# Redesigning a nanobody against an NYN domain-containing protein

The target, an NYN domain-containing protein (possibly a single domain of it): MATVAQSIKLAVLIDADNTSPNIVCFILAEIAKFGTASVKRAYGDWTSPGLNRWKTPLLENSIQPMQQFIYTTGKNLTDSAMIIDAMDLLYSKNFNGFYIISSDSDFT

The starting binder, a 125-residue nanobody: EVQLVESGGGLVQPGGSLRLSCAASGFTSSPAIMAWFRQAPGKEREGVSGISSRDGSTYYADSVKGRFTISSDNAKNTVYLQMNSLRPEDTAVYYCARIDYIPKGGRIRISEEYWGKGTLVTVSS

In silico complex, binder last:
């Protein structure tokens, strides 16, 4: 019996406006190789019909929907909210890292 | 030029088996997930199975676990889906997809999604 391996605790933050719900299960499976995703959050305007297809993936993957304020001008608002949330999680909780999932090439 | 070509679809009886192939060409060696999706008439396209190009690890939708097996032959740039114990509910157009991603520190950016034209699988008496 090998010694007990320490679990890497990860926070996974998903830009729902810029991520296909179809593929999220595959990306999460890839991330699972690096640790345990203790927190999974998807950010977007969940009142939008454009995110209706997320209903099943949210349930099946235990992803918490995080409501964003109304998007008046730029996609940068979602990026900033996710980055702030990632920093808060890292400093205020026992996480070893985080992953941000998006197709947006402007993501920092 | 990037291409994904599915083959192996057809008509099969319930309880039967079928093996789908997806030949990939023109791709770089960047990290990717090779995946099978399916779309039945009147339904949304759904993910079926995937395999990581990096280490061969696999994913299966709950509806196909234990019945379907995904594998790859990296020398041929070909991904296979072995479908056993087929049911009428498995009837769909099956699409091969490649999902390119860029891991960078604490980020995964989905850079491209490529799709094949699909191959029809019909499970019927």
């Amino acid at each position: 019996m090998a010694t007990v391996a320490q679990s890497i605790k990860l926070a996974v933050l998903i830009d729902a406006d810029n991520t296909s719900p179809n593929i999220v299960c595959f990306i999460l499976a890839e991330i699972a190789k690096f640790g345990t995703a203790s927190v999974k959050r998807a950010y977007g305007d969940w009142t939008s019909p454009g995110l209706n297809r997320w209903k099943t993936p949210l349930l099946e993957n235990s992803i918490q929907p995080m409501q964003q304020f109304i998007y008046t001008t730029g996609k940068n608002l979602t990026d900033s909210a996710m980055i702030i949330d990632a920093m808060d999680l890292l400093y205020s909780k026992n996480f070893n890292g985080f992953y941000i999932i998006s197709s947006d090439s402007d993501f920092t | 030029e990037v291409q994904l070509v599915e083959s192996g679809g057809g008509l099969v009886q319930p309880g039967g088996s079928l093996r789908l192939s997806c030949a990939a060409s023109g791709f770089t060696s960047s990290p990717a997930i090779m995946a099978w999706f399916r779309q039945a008439p009147g339904k949304e396209r759904e993910g079926v199975s995937g395999i990581s190009s990096r280490d061969g690890s696999t994913y299966y939708a709950d509806s196909v676990k234990g019945r379907f097996t995904i594998s790859s032959d990296n020398a041929k740039n070909t991904v296979y889906l072995q479908m056993n114990s087929l049911r009428p509910e498995d009837t769909a157009v099956y699409y091969c997809a490649r999902i390119d991603y860029i891991p960078k520190g604490g980020r995964i950016r989905i850079s491209e999604e490529y799709w094949g034209k699909g191959t029809l699988v019909t499970v019927s008496s």

The site spans a helical face and a strand edge. On the helical face, the target presents hydrophobic I23, F26 and I27 beside charged E30 and K33, and all three CDR loops of the binder meet it. CDR3 also pairs with the strand through backbone hydrogen bonds to target I100 and S102. Numbering is sequential along each chain and follows no antibody scheme.

All structures and changes in binding here come from computation, not experiment. Each mutant is built on, and compared with, the baseline, meaning the best design so far.

## 1. Y101R

Binder Y101, in CDR3, lies against target E30 and hydrogen-bonds to it. What happens with arginine in its place?

Result: The modelled interaction gets much weaker, and no reliable pose emerges. A complementary charge is apparently no substitute for the tyrosine's ring and hydroxyl. Y101 stays.

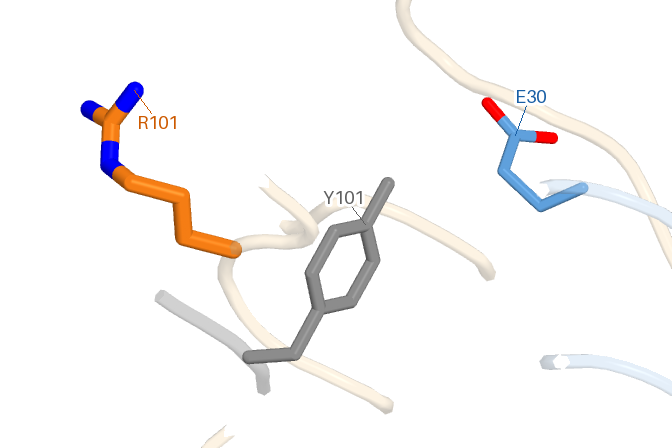
Binder Y101R beside target E30, with the old side chain gray, the new one orange and target residues blue. These views use one predicted model apiece and draw its polar contacts as dashes; the text follows the consensus of the predictions, so the two can differ.

## 2. R54S

Binder R54, in CDR2, only grazes target F34. How does a small, neutral serine compare?

Result: A much stronger modelled interaction makes this mutant the baseline. S54 merely brushes target E30 and K33, so direct contacts do not explain the gain. Removing a bulky positive group near target K33 may relieve repulsion or crowding.

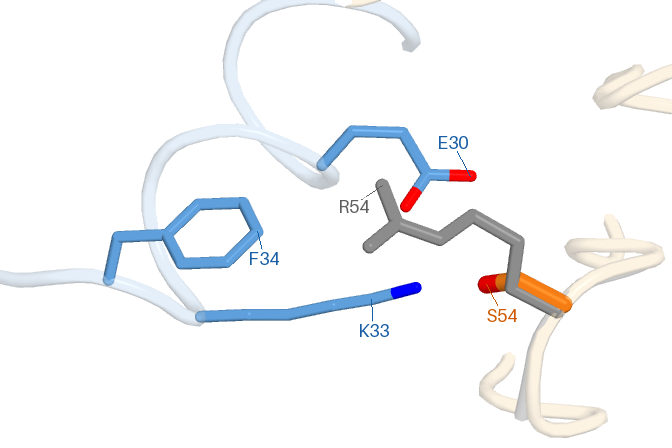
Binder R54S with target E30, K33 and F34.

## 3. D55E and Y59F

In CDR2, binder D55 forms a salt bridge with target K33, while binder Y59 rests on target C25, F26 and A29. What follows from lengthening the acid and removing the tyrosine's hydroxyl?

Result: The modelled interaction weakens sharply, the pose is uncertain, and neither substitution is kept. The longer acid may misplace its charge, but its effect cannot be separated from that of Y59F.

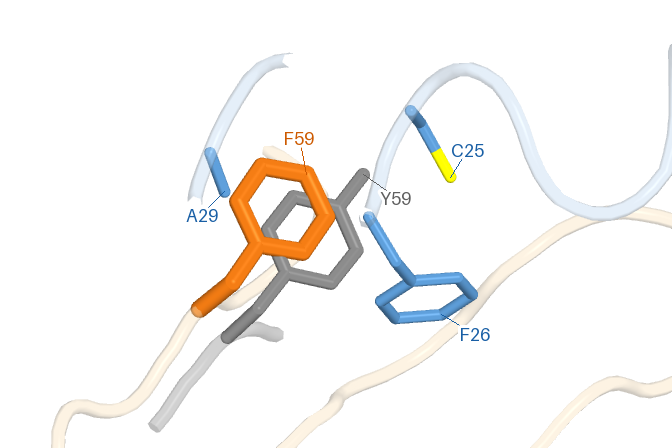
Binder Y59F with target C25, F26 and A29.

## 4. R107K

Binder R107, in CDR3, leans on target F107 and hydrogen-bonds to its backbone. What does a different positive side chain do?

Result: The modelled interaction gets weaker, so R107 remains. Lysine makes the same contacts, which leaves the loss unexplained, though arginine's broad, flat tip may fit better.

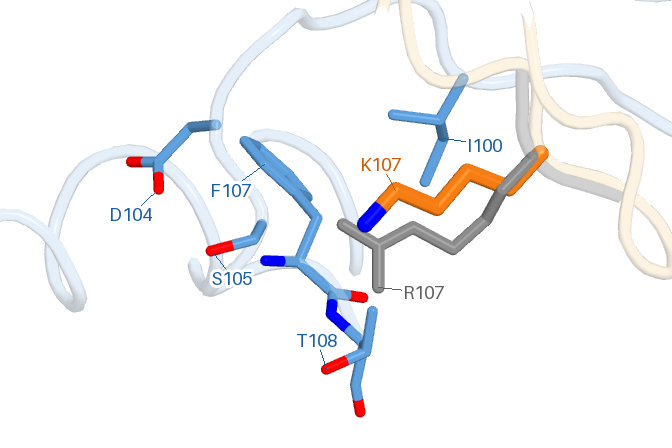
Binder R107K with target I100, D104, S105, F107 and T108.

## 5. I108N and E113F

In CDR3, binder I108 nestles among target I27, I31 and Y99, with backbone hydrogen bonds to target I100 and S102. Binder E113 touches target I23. What if the first turns polar and the second aromatic?

Result: This mutant is dropped, with a far weaker modelled interaction and no dependable pose. A polar amide among hydrophobic side chains is a plausible cause, although the bulk of F113 could also contribute.

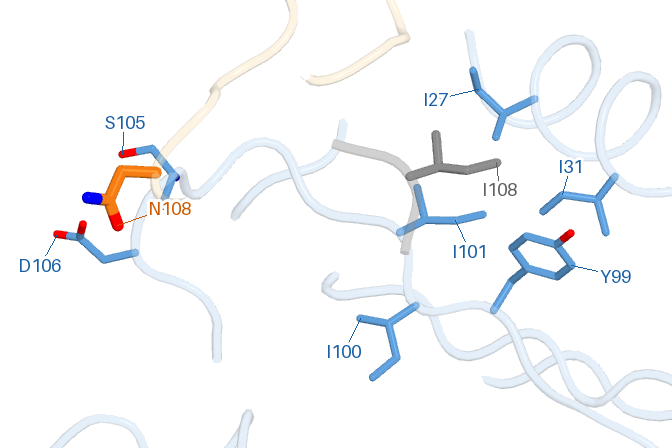
Binder I108N, laid onto the baseline's pose, with target I27, I31, Y99, I100 and I101.

## 6. S54A and D55S

Binder S54 lightly touches target E30 and K33, and binder D55 pairs its charge with that lysine. How do alanine and serine fare in this part of CDR2?

Result: The modelled interaction becomes much weaker, and the binder cannot be placed with confidence. Serine cannot form the salt bridge, which probably matters, but S54A may share the blame. The baseline stands.

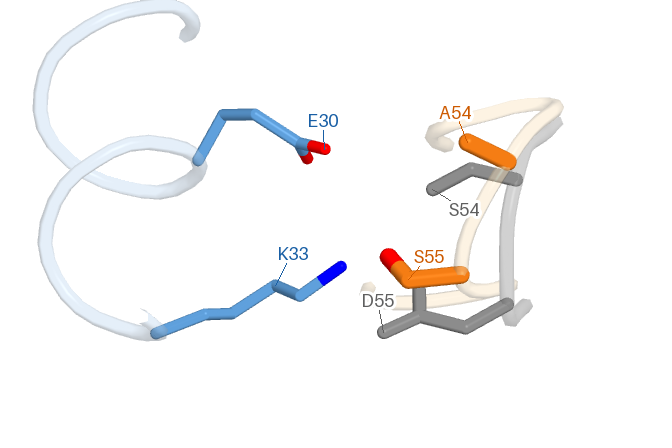
Binder S54A and D55S with target E30 and K33.

## 7. G106R and E113V

In CDR3, binder G106 makes a backbone hydrogen bond with target I100, and binder E113 sits against target I23. What comes of replacing them with arginine and valine?

Result: The modelled interaction gets stronger, and both substitutions join the baseline. R106 keeps the backbone bond and reaches target F98, while V113 meets target F107. Binder R107 leaves target F107 for a salt bridge with target D79, binder R109 gains one with target D104, and binder I108 loses contact with target I27. The new packing and charge pairs probably outweigh the losses, but neither substitution can be credited alone.

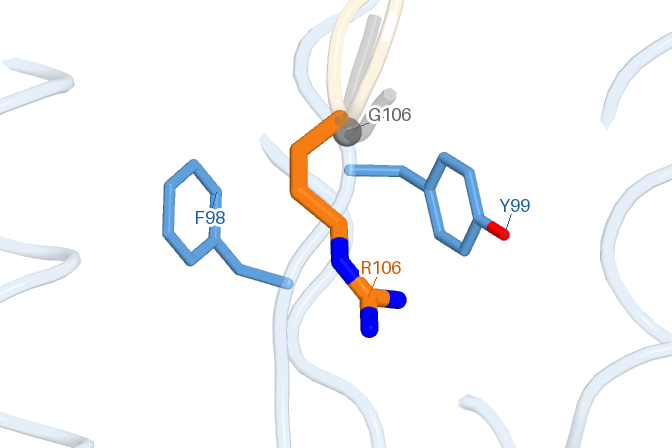
Binder G106R with target F98 and Y99.

## 8. Y101N

Binder Y101 still contacts and hydrogen-bonds to target E30. What is the effect of a shorter polar side chain?

Result: Asparagine makes the modelled interaction far weaker and is discarded. The pose shifts, and N101 only skims target Y99. New contacts appear, including a hydrogen bond from binder S54 to target E30, but others go, including that of binder R106 with target F98. Asparagine seems too short to fill the tyrosine's place.

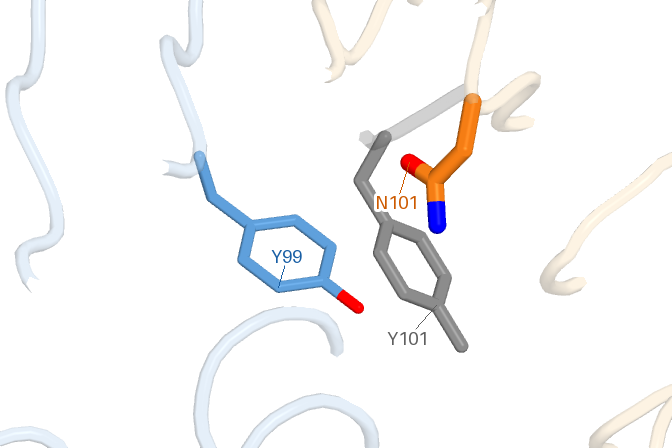
Binder Y101N with target Y99, the old binder laid onto the new pose.

## 9. P103I

Binder P103, in CDR3, has no consistent contact with the target. Does isoleucine change anything?

Result: The modelled interaction strengthens, and P103I is carried forward. I103 lies against target F34, so added hydrophobic contact is a likely reason. Freeing the loop from proline's constraint might also help.

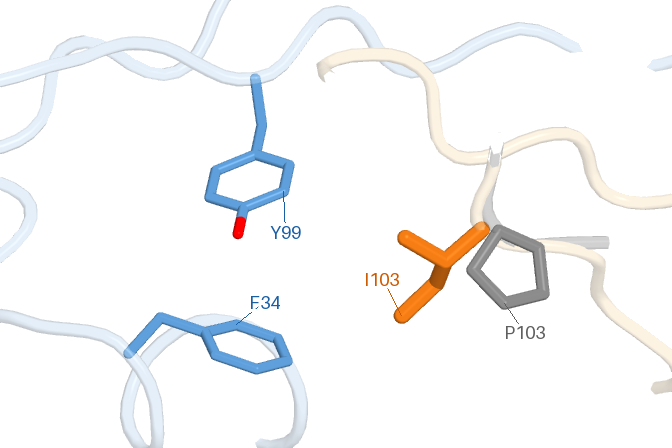
Binder P103I with target F34 and Y99.

## 10. G50D

Binder G50, in CDR2, is just within reach of target F26. What happens when it becomes aspartate?

Result: No trustworthy pose is found, and the modelled interaction is much weaker. A charged group probably has neither room nor a partner beside the target's aromatic ring. G50 is retained.

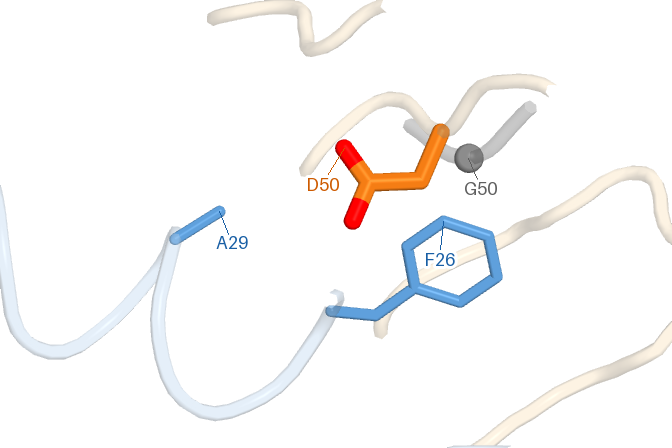
Binder G50D with target F26 and A29.

## 11. Y101P and R106L

Binder Y101 engages target E30, while binder R106 touches target F98 and bonds through its backbone to target I100. How does CDR3 respond to proline and leucine?

Result: The pair greatly weakens the modelled interaction and leaves the pose unresolved, so the baseline is unchanged. Losing the tyrosine is the likelier cause, given mutants 1 and 8, but R106L is not tested alone.

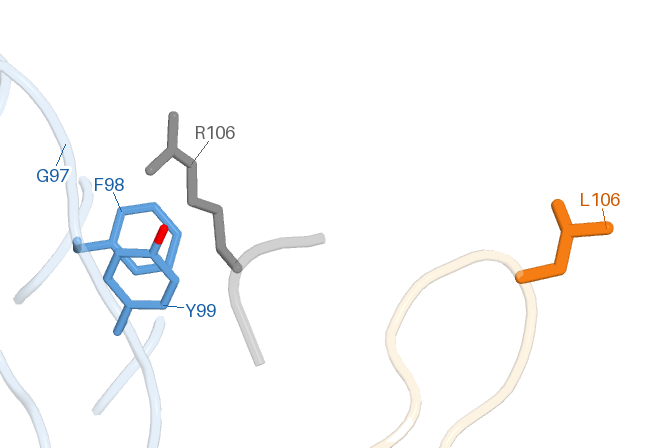
Binder R106L, laid onto the baseline's pose, with target G97, F98 and Y99.

## 12. I33H and S52V

Binder I33, in CDR1, presses against target F26 and E30. Binder S52, in CDR2, hydrogen-bonds to target E30 and K33. What if the first becomes more polar and the second nonpolar?

Result: The modelled interaction is far weaker, without a convincing pose, and both are rejected. Valine lacks serine's hydrogen-bonding hydroxyl, and histidine may fit poorly against target F26. Either could account for the loss.

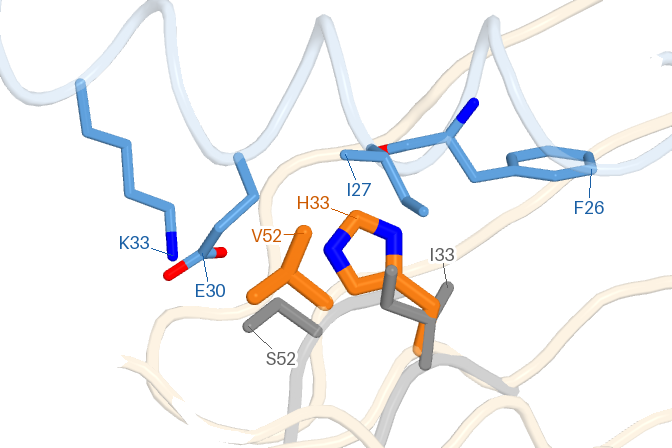
Binder I33H and S52V with target F26, I27, E30 and K33.

## 13. Y59N and E112N

Binder Y59 covers target C25, F26 and A29, and binder E112, in CDR3, contacts target F107. What does asparagine do at both positions?

Result: The modelled interaction grows stronger, giving a new baseline. N59 keeps target F26 and A29 but not C25, and N112 still meets target F107. Elsewhere, binder R45 gains a backbone hydrogen bond to target N22, binder Y101 reaches target I27, and target I23 trades binder F37 for V113. The binder may settle better onto the helical face, though each substitution's share is unknown.

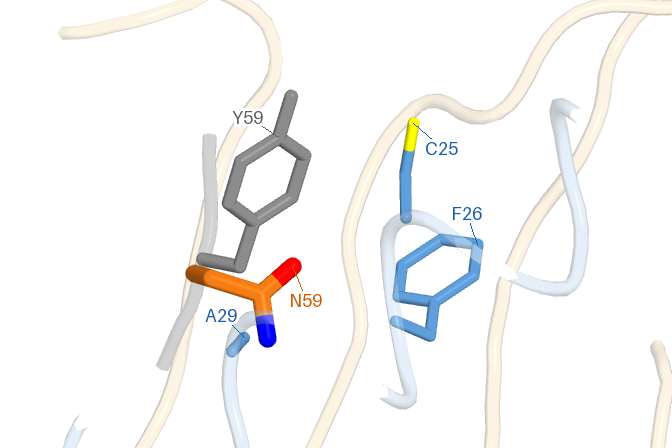
Binder Y59N with target C25, F26 and A29.

## 14. D55E and R107Y

Binder D55 has a salt bridge with target K33. Binder R107 has one with target D79 and also touches target I100. How do glutamate and tyrosine compare?

Result: They give a much weaker modelled interaction and are not kept. E55 touches target K33 without a salt bridge. Y107 lies against target I100 and F107 and hydrogen-bonds to the latter's backbone, but the bridge to target D79 is gone, as is the one from binder R109 to target D104. Together, the lost charge pairs probably explain the drop.

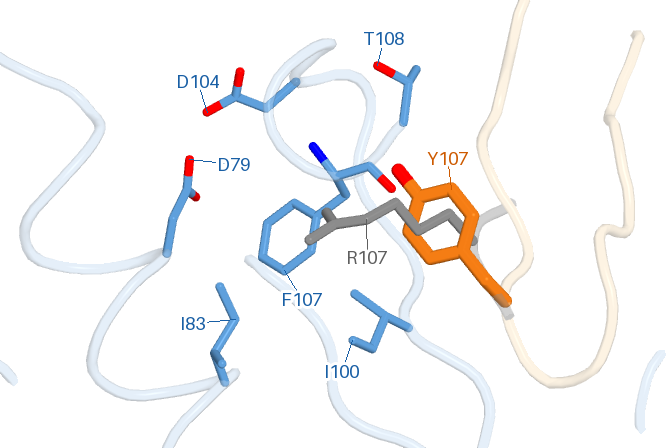
Binder R107Y with target D79, I83, I100, D104 and F107.

## 15. Y101R

Binder Y101 now touches target I27 as well as hydrogen-bonding to target E30. What does arginine do on this baseline?

Result: The modelled interaction gets weaker, so the tyrosine stays. R101 forms a salt bridge with target E30 but misses target I27. Binder R45 loses its bond to target N22, and binder N112 and W115 let go of target F107. Tyrosine seems to suit this partly hydrophobic, partly polar spot better than a charge does.

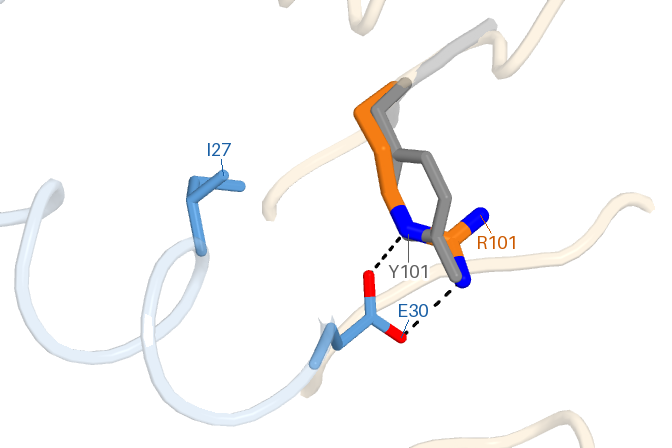
Binder Y101R with target I27 and E30.

## 16. N59I and R106F

Binder N59 rests on target F26 and A29, and binder R106 contacts target F98 while its backbone bonds to target I100. What if both become hydrophobic?

Result: The modelled interaction is about the same, and the baseline is kept. I59 has the same partners as N59. F106 keeps the arginine's contacts and adds packing against target I83 and I100, while binder R107 loses touch with target I100. Gains and losses may cancel.

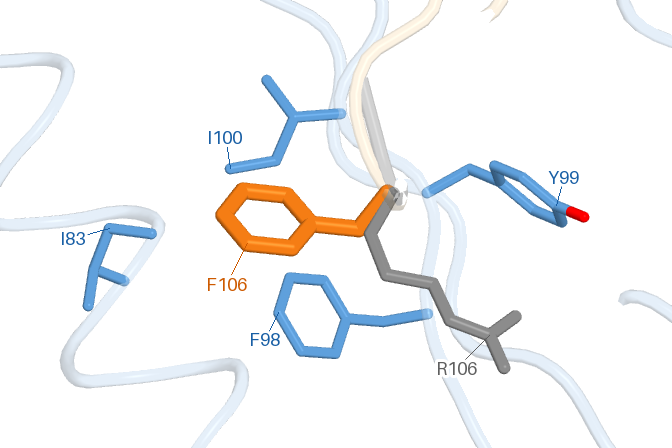
Binder R106F with target I83, F98, Y99 and I100.

## The final design

The best design is mutant 13, which carries R54S, Y59N, P103I, G106R, E112N and E113V. Its modelled interaction is much stronger than that of the starting binder, and its interface is predicted with confidence.

Its sequence: EVQLVESGGGLVQPGGSLRLSCAASGFTSSPAIMAWFRQAPGKEREGVSGISSSDGSTNYADSVKGRFTISSDNAKNTVYLQMNSLRPEDTAVYYCARIDYIIKGRRIRISNVYWGKGTLVTVSS

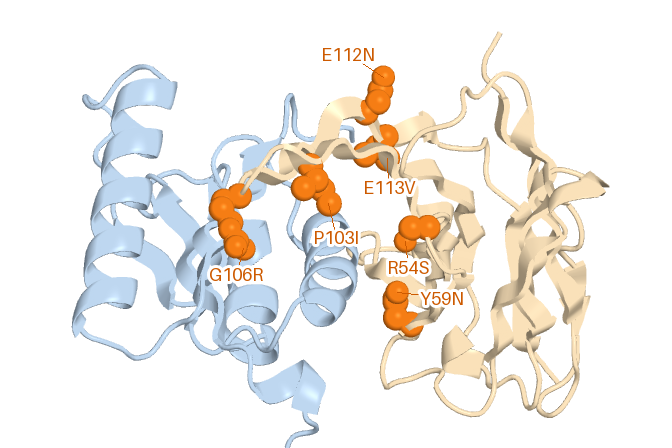
The final complex, with the target pale blue, the binder pale orange and side chains that differ from the start as orange spheres.

## What this target wants

On the helical face, the predictions favor hydrophobic binder residues, including I33, I99, I108 and I110, over the patch formed by target I23, F26, I27 and I31. They favor short polar groups, binder S52, D55 and S57, around target E30 and K33. Tyrosine at binder position 101 offers both packing and a hydrogen bond, and outperforms every replacement tried.

Along the strand, they favor backbone pairing through binder positions 106, 108 and 110, with binder R107 and R109 facing target D79 and D104. Serine is preferred to arginine at binder position 54, and isoleucine to proline at 103, although its contact with target F34 is not evident in the final model. Binder positions 59 and 106 appear more tolerant. Neutral residues at binder positions 112 and 113 accompany predicted gains, but only in paired substitutions.

The predictions argue against replacing binder Y101 or R107 and against an acid at binder position 50. Less directly, since the evidence comes from double mutants, they disfavor polar side chains at binder positions 33 and 108, losing the hydroxyl of S52, and changing D55, even to glutamate.